# Reshaping a minibinder against a universal stress protein

The target was a nucleotide-binding universal stress protein of the UspA family from Alphaproteobacteria, or possibly one domain of it. Its site combined a helical patch of tyrosines and aliphatic side chains with a neighboring strand and several partly charged loops.

Target sequence: MYKNILVPVAPDHGAVIGNSMKAARALLAPGGTITVLTVIEAIPSYISQYLPQDQQDRNVAETEAQLAAEFAGQDGVGVLVKVGHAAQTILDVAEEAGHDCVVIASHRPGLQDYFLGSTAARVVRHAQCGVHVLR

Starting binder, 89 residues: SVAALIAALSPAQKRRLARAAAEILAEMRRDGIRPREFYNPDYEFSDEDERALRSRFPGASDDEIEVLRIMFSALENAGPETRRALLAL

Predicted starting complex, target first:
């Protein structure tokens, strides 16, 4: 049983988040907390200059609002949005906030839904806490 | 897969992305910056992704391929609006 679970989810991936949350709740100790984390990929300035201005800020704000609305009223569930490299950010957050478990999906196919392969593998390899990989 | 995305690019998308990669590379070179300085060490292309990238952009130089790699590595976690914008460069 874990006291402080981190659940990373891809942007725009509602169905996958439901399975991860079910797993996280099954693993959670009484009185424990779940943090839902979305990492929005940082884009180098040489590339981001060609994107609509303020697009990253809008992505962060929209994602924060969407997650907050989705988990409103769920005791012990917090939401967090970060900009960075997915695996490194997950590892940094887990260490800084003292998460004792990361629940991460291995993936579901879909051209646009490749959050999972290299990110999950890198989290498993480098995490200093428990890692639960959904299959 | 990223390979499937690369293979599915329309001819217009391919041309725009090749042009954008060349322009970005020219800016990097003007500033004395090499594309590898922006490489994401947490993301690796599979062998299939690498083959798809080089096959789809056969006229691109090695440095242009590196810029394209950086662009495509960002798509996986960018979210739908940013992904669409990156593919429309």
């Amino acid at each position: 049983m874990y006291k402080n679970i981190l659940v990373p989810v891809a942007p725009d991936h509602g169905a996958v988040i439901g399975n991860s949350m079910k797993a996280a709740r099954a693993l959670l100790a009484p009185g424990g907390t779940i943090t839902v984390l979305t990492v929005i990929e940082a884009i180098p300035s040489y590339i981001s200059q060609y994107l609509p201005q303020d697009q990253q800020d809008r992505n962060v704000a929209e994602t924060e609002a969407q997650l907050a609305a989705e988990f409103a009223g769920q005791d012990g569930v917090g939401v967090l949005v970060k900009v960075g490299h997915a695996a490194q950010t997950i590892l940094d957050v887990a260490e800084e906030a003292g998460h004792d478990c990361v629940v991460i999906a291995s993936h579901r196919p879909g051209l646009q839904d490749y959050f999972l392969g290299s990110t999950a593998a890198r989290v498993v390899r480098h995490a200093q806490c428990g890692v639960h990989v959904l299959r | 897969s990223v390979a499937a995305l690369i293979a599915a690019l329309s001819p217009a998308q391919k041309r725009r992305l090749a042009r954008a990669a060349a322009e970005i590379l020219a800016e990097m070179r003007r500033d004395g910056i090499r594309p590898r300085e922006f490489y994401n060490p947490d993301y690796e292309f599979s062998d299939e992704d690498e083959r798809a990238l080089r096959s789809r952009f056969p006229g691109a130089s090695d440095d242009e391929i590196e810029v394209l790699r950086i662009m495509f590595s960002a798509l996986e976690n960018a979210g739908p609006e940013t992904r669409r914008a990156l593919l429309a460069l």

All structures and effects described here were computed, and none was confirmed by experiment. Each step was compared with the working design, the best binder up to that point.

## Step 1: L5→K and P41→F

Together, L5→K and P41→F were predicted to be very harmful. Binder L5 had no steady target contact, and P41, in a loop, only grazed target R122. The variant could not be placed reliably, and these sparse contacts did not explain why. The starting binder remained the working design.

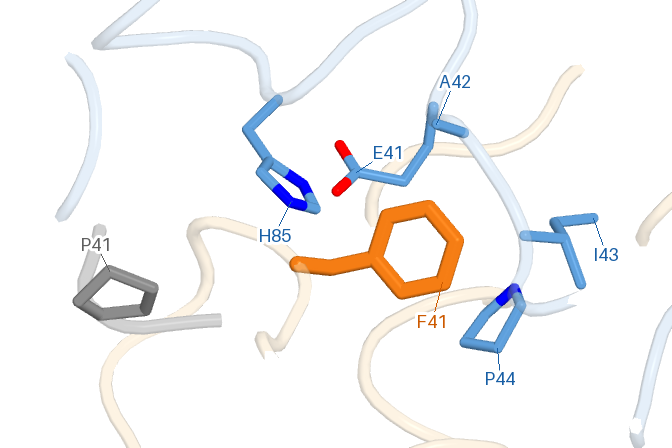
P41→F overlaid on the earlier pose, with the old side chain gray, the new one orange, and target residues including E41 and H85 blue. These views use one predicted model apiece and draw its polar contacts as dashes; some don't hold up in repeat predictions, and the text doesn't count them.

## Step 2: L75→M and P80→N

Predicted affinity was higher with L75→M and P80→N. Binder position 75 had no steady target contact before or after. In helix 5, P80 had rested against target D12, whereas N80 made a backbone hydrogen bond to target N59. Binder P41 and D42 also gained bonds to target S118 and A86, respectively. Removing proline may have freed the backbone, though neither replacement was tested alone. Both entered the working design.

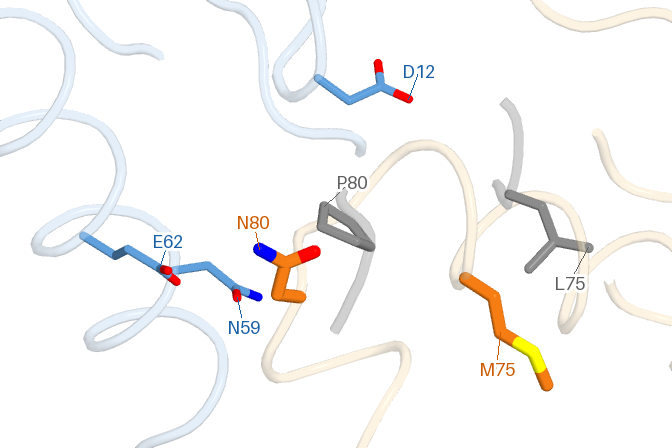
P80→N and L75→M, with target D12, N59 and E62.

## Step 3: I24→F and A78→E

With I24→F and A78→E, predicted affinity was far lower. Binder I24 had nestled against target Y46, I47 and Y50, while A78 lay against target E41 and I43. No dependable pose emerged. Phenylalanine may have crowded the tyrosines, or glutamate may have repelled target E41.

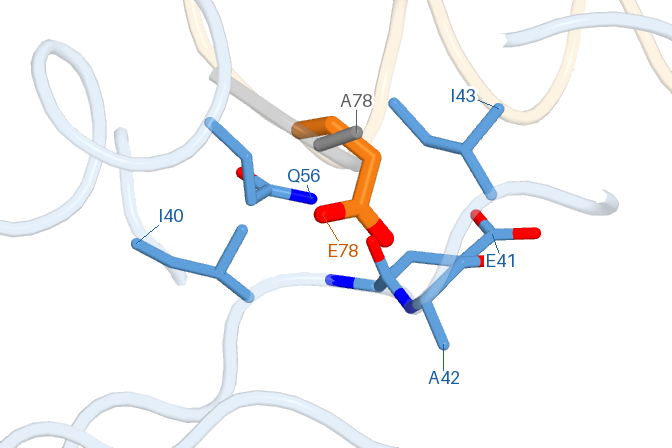
A78→E overlaid on the earlier pose, near target E41 and I43.

## Step 4: I70→F and N77→D

The pair I70→F and N77→D was predicted to be strongly harmful. In binder helix 4, I70 had covered target P44 and I47, and N77 had hydrogen-bonded to target E41 and R108. The new arrangement was uncertain, but excess bulk or an acid beside target E41 could account for the loss.

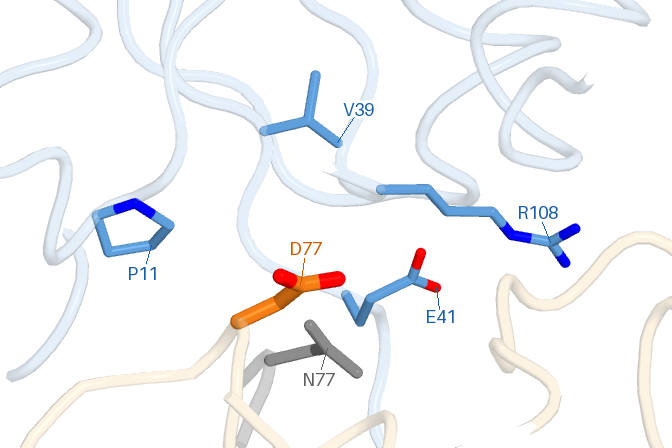
N77→D, with target E41 and R108.

## Step 5: N40→D and G79→N

Predicted affinity was lower after N40→D and G79→N. Binder N79 gained hydrogen bonds to target N59 and E62. However, N40 had lain against target H85, and D40 brought a negative charge near target E41, which lost its bond to binder S73 and its backbone pairing with N77. Repulsion may have outweighed the gains.

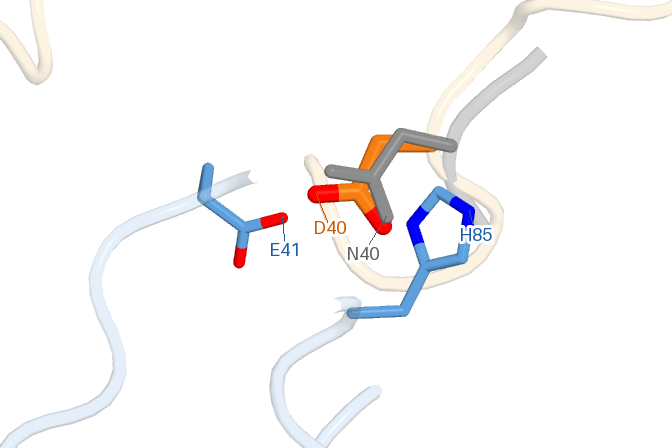
N40→D beside target E41 and H85.

## Step 6: M28→Y and D42→R

Combining M28→Y with D42→R was predicted to do great harm. Binder M28 had touched target Y46. D42 had bonded to target A86, A87, S118 and T119 and formed a salt bridge with target R122. Reversing its charge plausibly disrupted this network, although no trustworthy pose was available to show it.

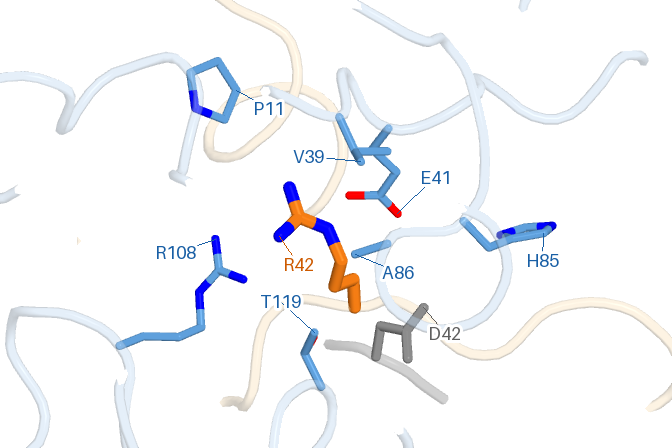
D42→R among target E41, H85, A86 and T119.

## Step 7: I70→V and N77→Q

The replacements I70→V and N77→Q gave much lower predicted affinity. Binder V70 still reached target I47 but lost P44. Binder Q77 still touched target E41 but lacked the hydrogen bonds to it and to target R108. Both changes preserved chemical character, suggesting that side-chain length mattered at one or both positions.

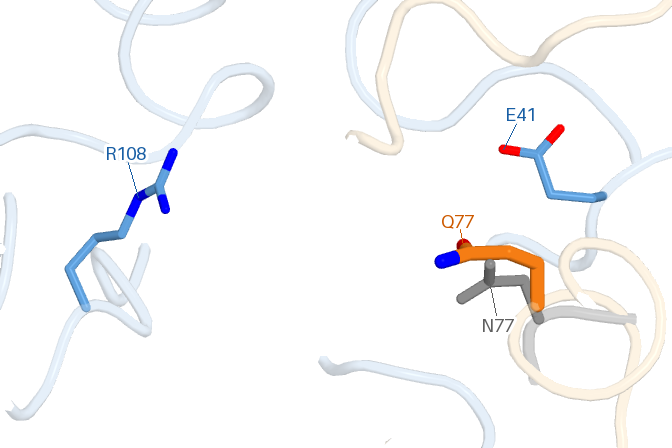
N77→Q beside target E41 and R108.

## Step 8: I24→L and E76→K

Predicted affinity fell sharply with I24→L and E76→K. Binder E76 had sat near target D12, so lysine might have relieved a repulsion, yet the complex could not be modelled with confidence. Leucine may have fitted the target tyrosines less well than isoleucine, but the contacts left the cause unresolved.

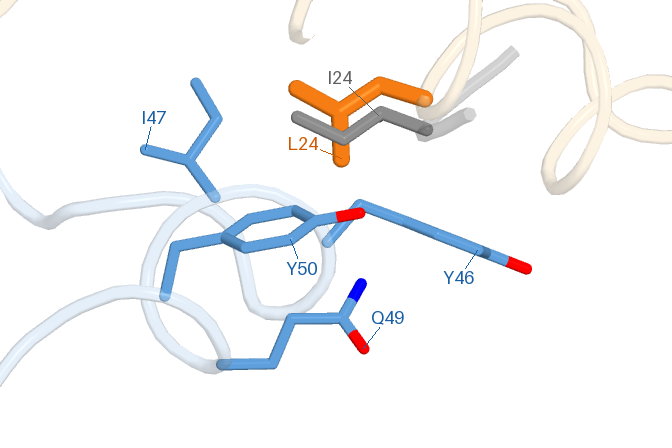
I24→L, with target Y46, I47 and Y50.

## Step 9: E23→K and A85→L

Introducing E23→K and A85→L was predicted to be harmful. Binder position 23 only brushed target Y50 in either form. L85 extended alanine's contact with target L51 to P52 and Q55, but binder I24 lost target Y46 and I47, and binder N80 lost its bond to target N59. The larger side chain may have displaced established contacts.

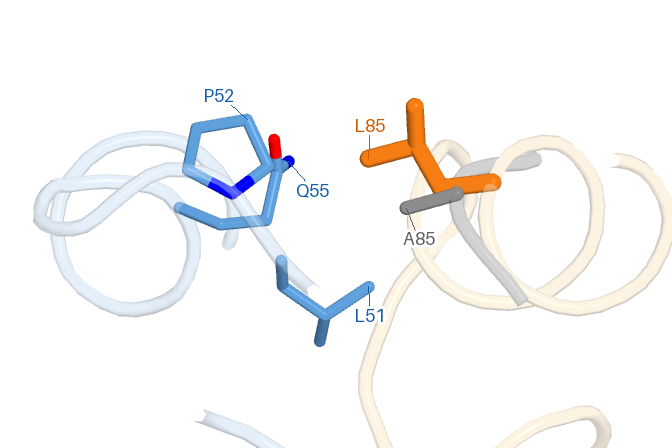
A85→L beside target L51, P52 and Q55.

## Step 10: M28→V and T82→L

Far lower predicted affinity followed M28→V and T82→L. Binder T82 had touched target I43 and hydrogen-bonded to target Q55 and N59, a dual role that leucine's side chain cannot fill. Valine may also have been too short to reach target Y46. The variant's placement was unreliable.

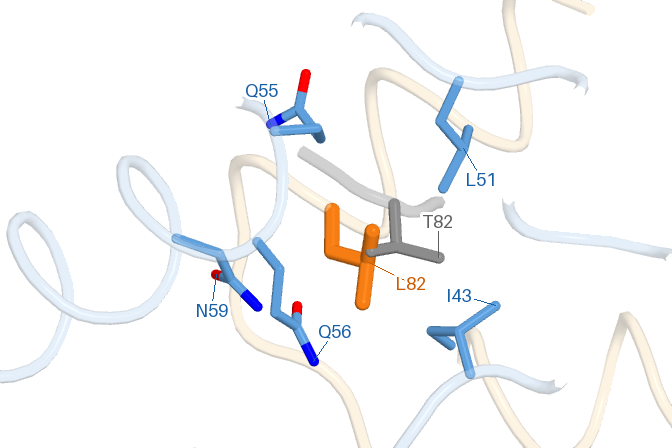
T82→L among target I43, Q55 and N59.

## Step 11: N77→R and A78→V

The adjacent replacements N77→R and A78→V were predicted to be severely harmful. Both original residues had pressed against target E41, with backbone bonds from binder N77 to target E41 and from binder A78 to target N59. No convincing pose was found, perhaps because larger side chains prevented this close approach.

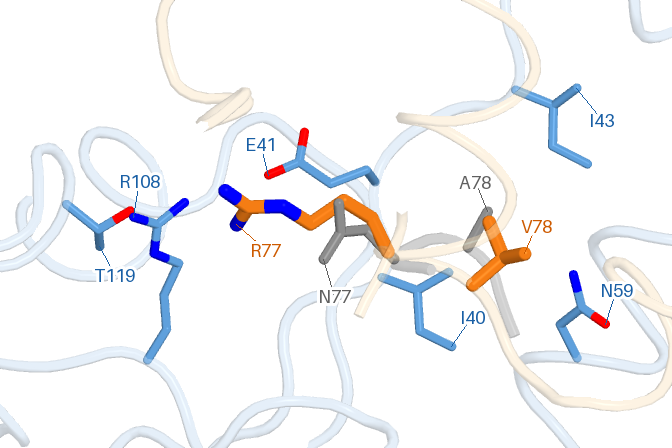
N77→R and A78→V, with target E41, I43, N59 and R108.

## Step 12: E44→G and A74→F

With E44→G and A74→F, predicted affinity dropped steeply. Binder E44 had only skimmed target S118, as A74 had target E41, and the variant had no clear binding position. Such light contacts explained little, though glycine could have loosened the loop and phenylalanine could have lacked room.

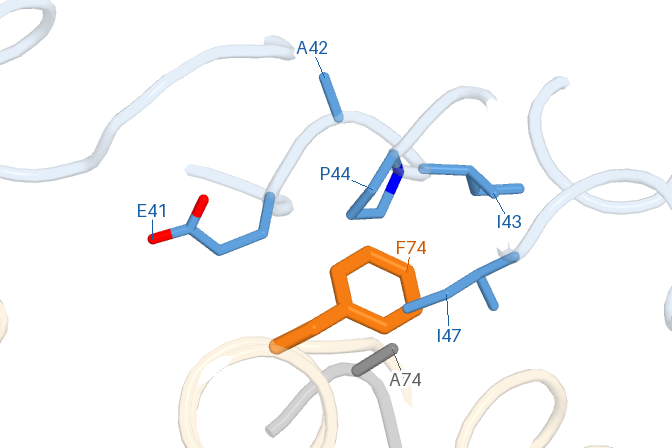
A74→F near target E41, I43 and I47.

## Step 13: E27→R and E44→L

E27→R with E44→L was predicted to be highly harmful. Binder E27 had leaned on target Y46 and hydrogen-bonded to target Q49. Arginine might have disturbed that fit, or leucine might have suited the polar surroundings of target S118 poorly. The modelled complex was too uncertain to tell.

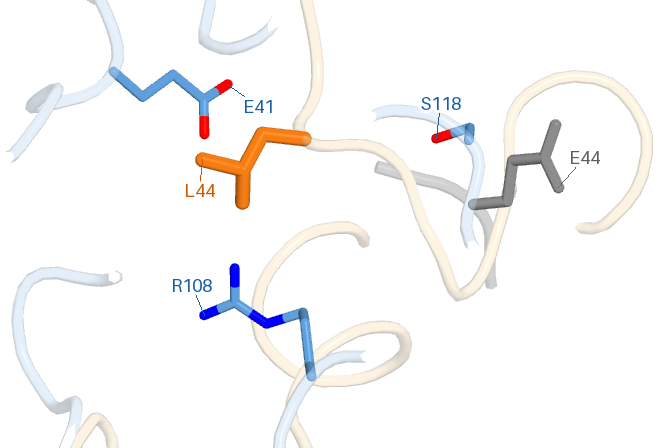
E44→L overlaid on the earlier pose, with target E41, R108 and S118.

## Step 14: D31→E and D42→R

Predicted affinity was much lower for D31→E and D42→R. Binder D31 had hydrogen-bonded to target Y46, a contact that extra length could strain. As in step 6, no reliable pose remained. The repetition cast suspicion on D42→R, which removed the acidic partner of target R122, without isolating its effect.

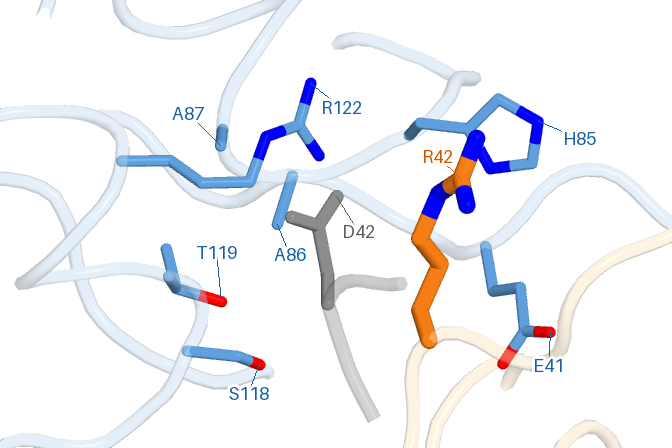
D42→R overlaid on the earlier pose, near target A86, S118 and R122.

## Step 15: N40→R and E44→D

Together, N40→R and E44→D were predicted to be very helpful. Binder R40 only grazed target H85, against which N40 had packed. Where E44 had scarcely met the target, D44 lay against target F115 and G117, hydrogen-bonded to target S118, and bonded through its backbone to target R108.

The loop's other contacts shifted: binder Y39 gained target P44, while binder D42 left target A87 and approached target E41 despite their like charges. The shorter acid probably let the loop seat more closely, although R40 may have contributed. Both replacements joined the working design.

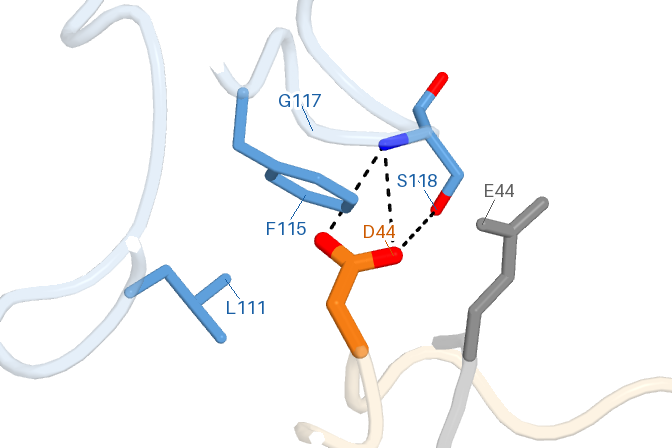
E44→D, with target L111, F115, G117 and S118.

## Step 16: Y43→L and A74→R

Y43→L and A74→R left predicted affinity far lower. Binder Y43 had lain along target R108 and hydrogen-bonded to it, while A74 touched target I43. Leucine lacks tyrosine's ring and hydroxyl, and arginine may have been too large and polar for its site. The variant could not be positioned dependably.

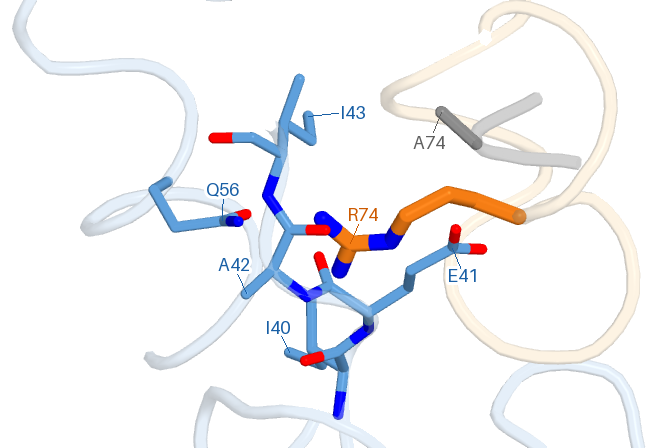
A74→R overlaid on the earlier pose, near target E41, I43 and Q56.

## Step 17: E27→W and D42→S

The combination of E27→W and D42→S was predicted to be very harmful. Binder W27 spread across target Y46, Q49 and Y50 but lost the hydrogen bond to Q49. Binder S42 bonded to target E41, giving up target H85 and A86. Target R108 also lost its links to binder D44 and D49, suggesting a wider disturbance around the loop.

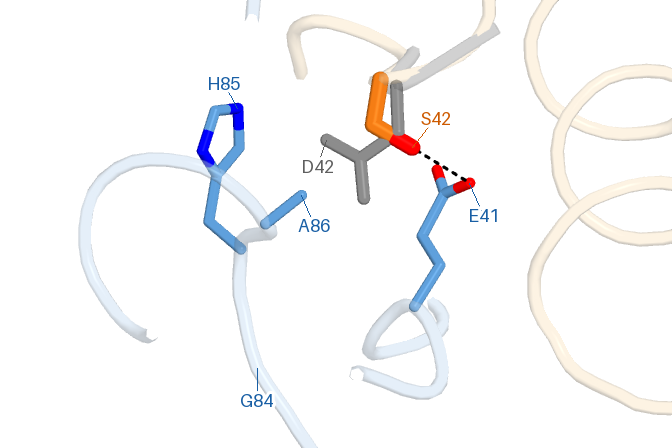
D42→S beside target E41, H85 and A86.

## Step 18: M28→L and D44→N

Predicted affinity was far lower after M28→L and D44→N. Binder L28 kept contact with target Y46, although I24 lost it. N44 merely brushed target G117 and S118, without aspartate's hydrogen bonds, and binder Y43 let go of target R108. This suggested a need for the carboxylate, though a share for M28→L could not be excluded.

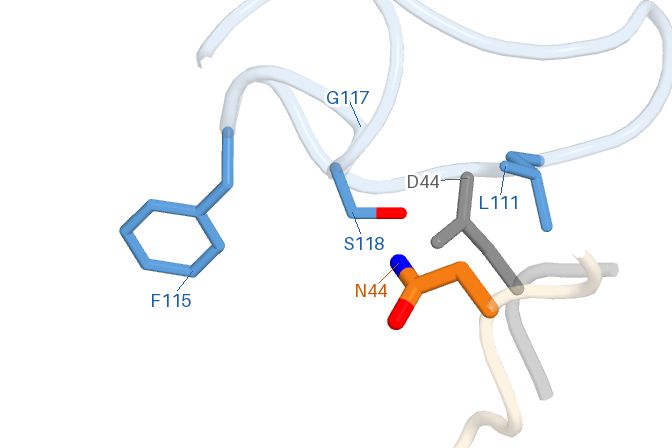
D44→N, with target F115, G117 and S118.

## The final design and the target's preferences

The best design came from step 15 and carried N40→R, E44→D, L75→M and P80→N. Its predicted affinity was far higher than that of the starting binder.

Final sequence: SVAALIAALSPAQKRRLARAAAEILAEMRRDGIRPREFYRPDYDFSDEDERALRSRFPGASDDEIEVLRIMFSAMENAGNETRRALLAL

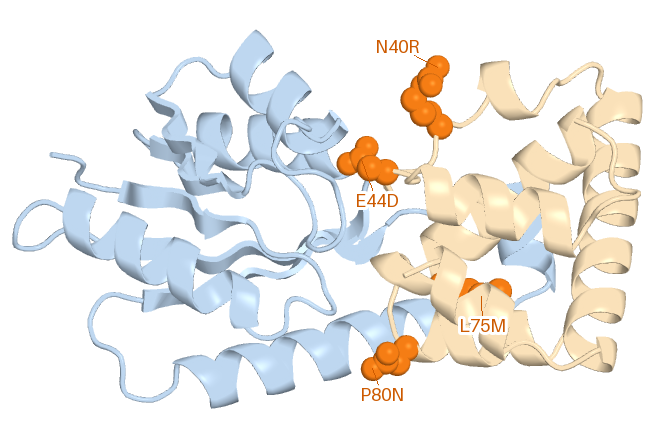
The final complex, with the target pale blue, the binder pale orange and the side chains changed from the start as orange spheres.

The predictions favored a binder that covered the target's Y46, I47 and Y50 patch with nonpolar I24, M28 and I70, edged by hydrogen bonds from E27 and D31. Near target E41 and I43, they favored small alanines at binder positions 74 and 78 and asparagine at 77. Polar N80 and T82 in the binder supplied bonds around target N59.

In the binder loop, the preferred residues were aspartate at 42, facing target H85 and A86, tyrosine at 43, against target R108, and aspartate at 44, beside target G117 and S118. Because replacements came in pairs, these individual preferences remain inferences. The predictions argued against added bulk at close contacts, new acids near target E41, and the loss of either loop aspartate.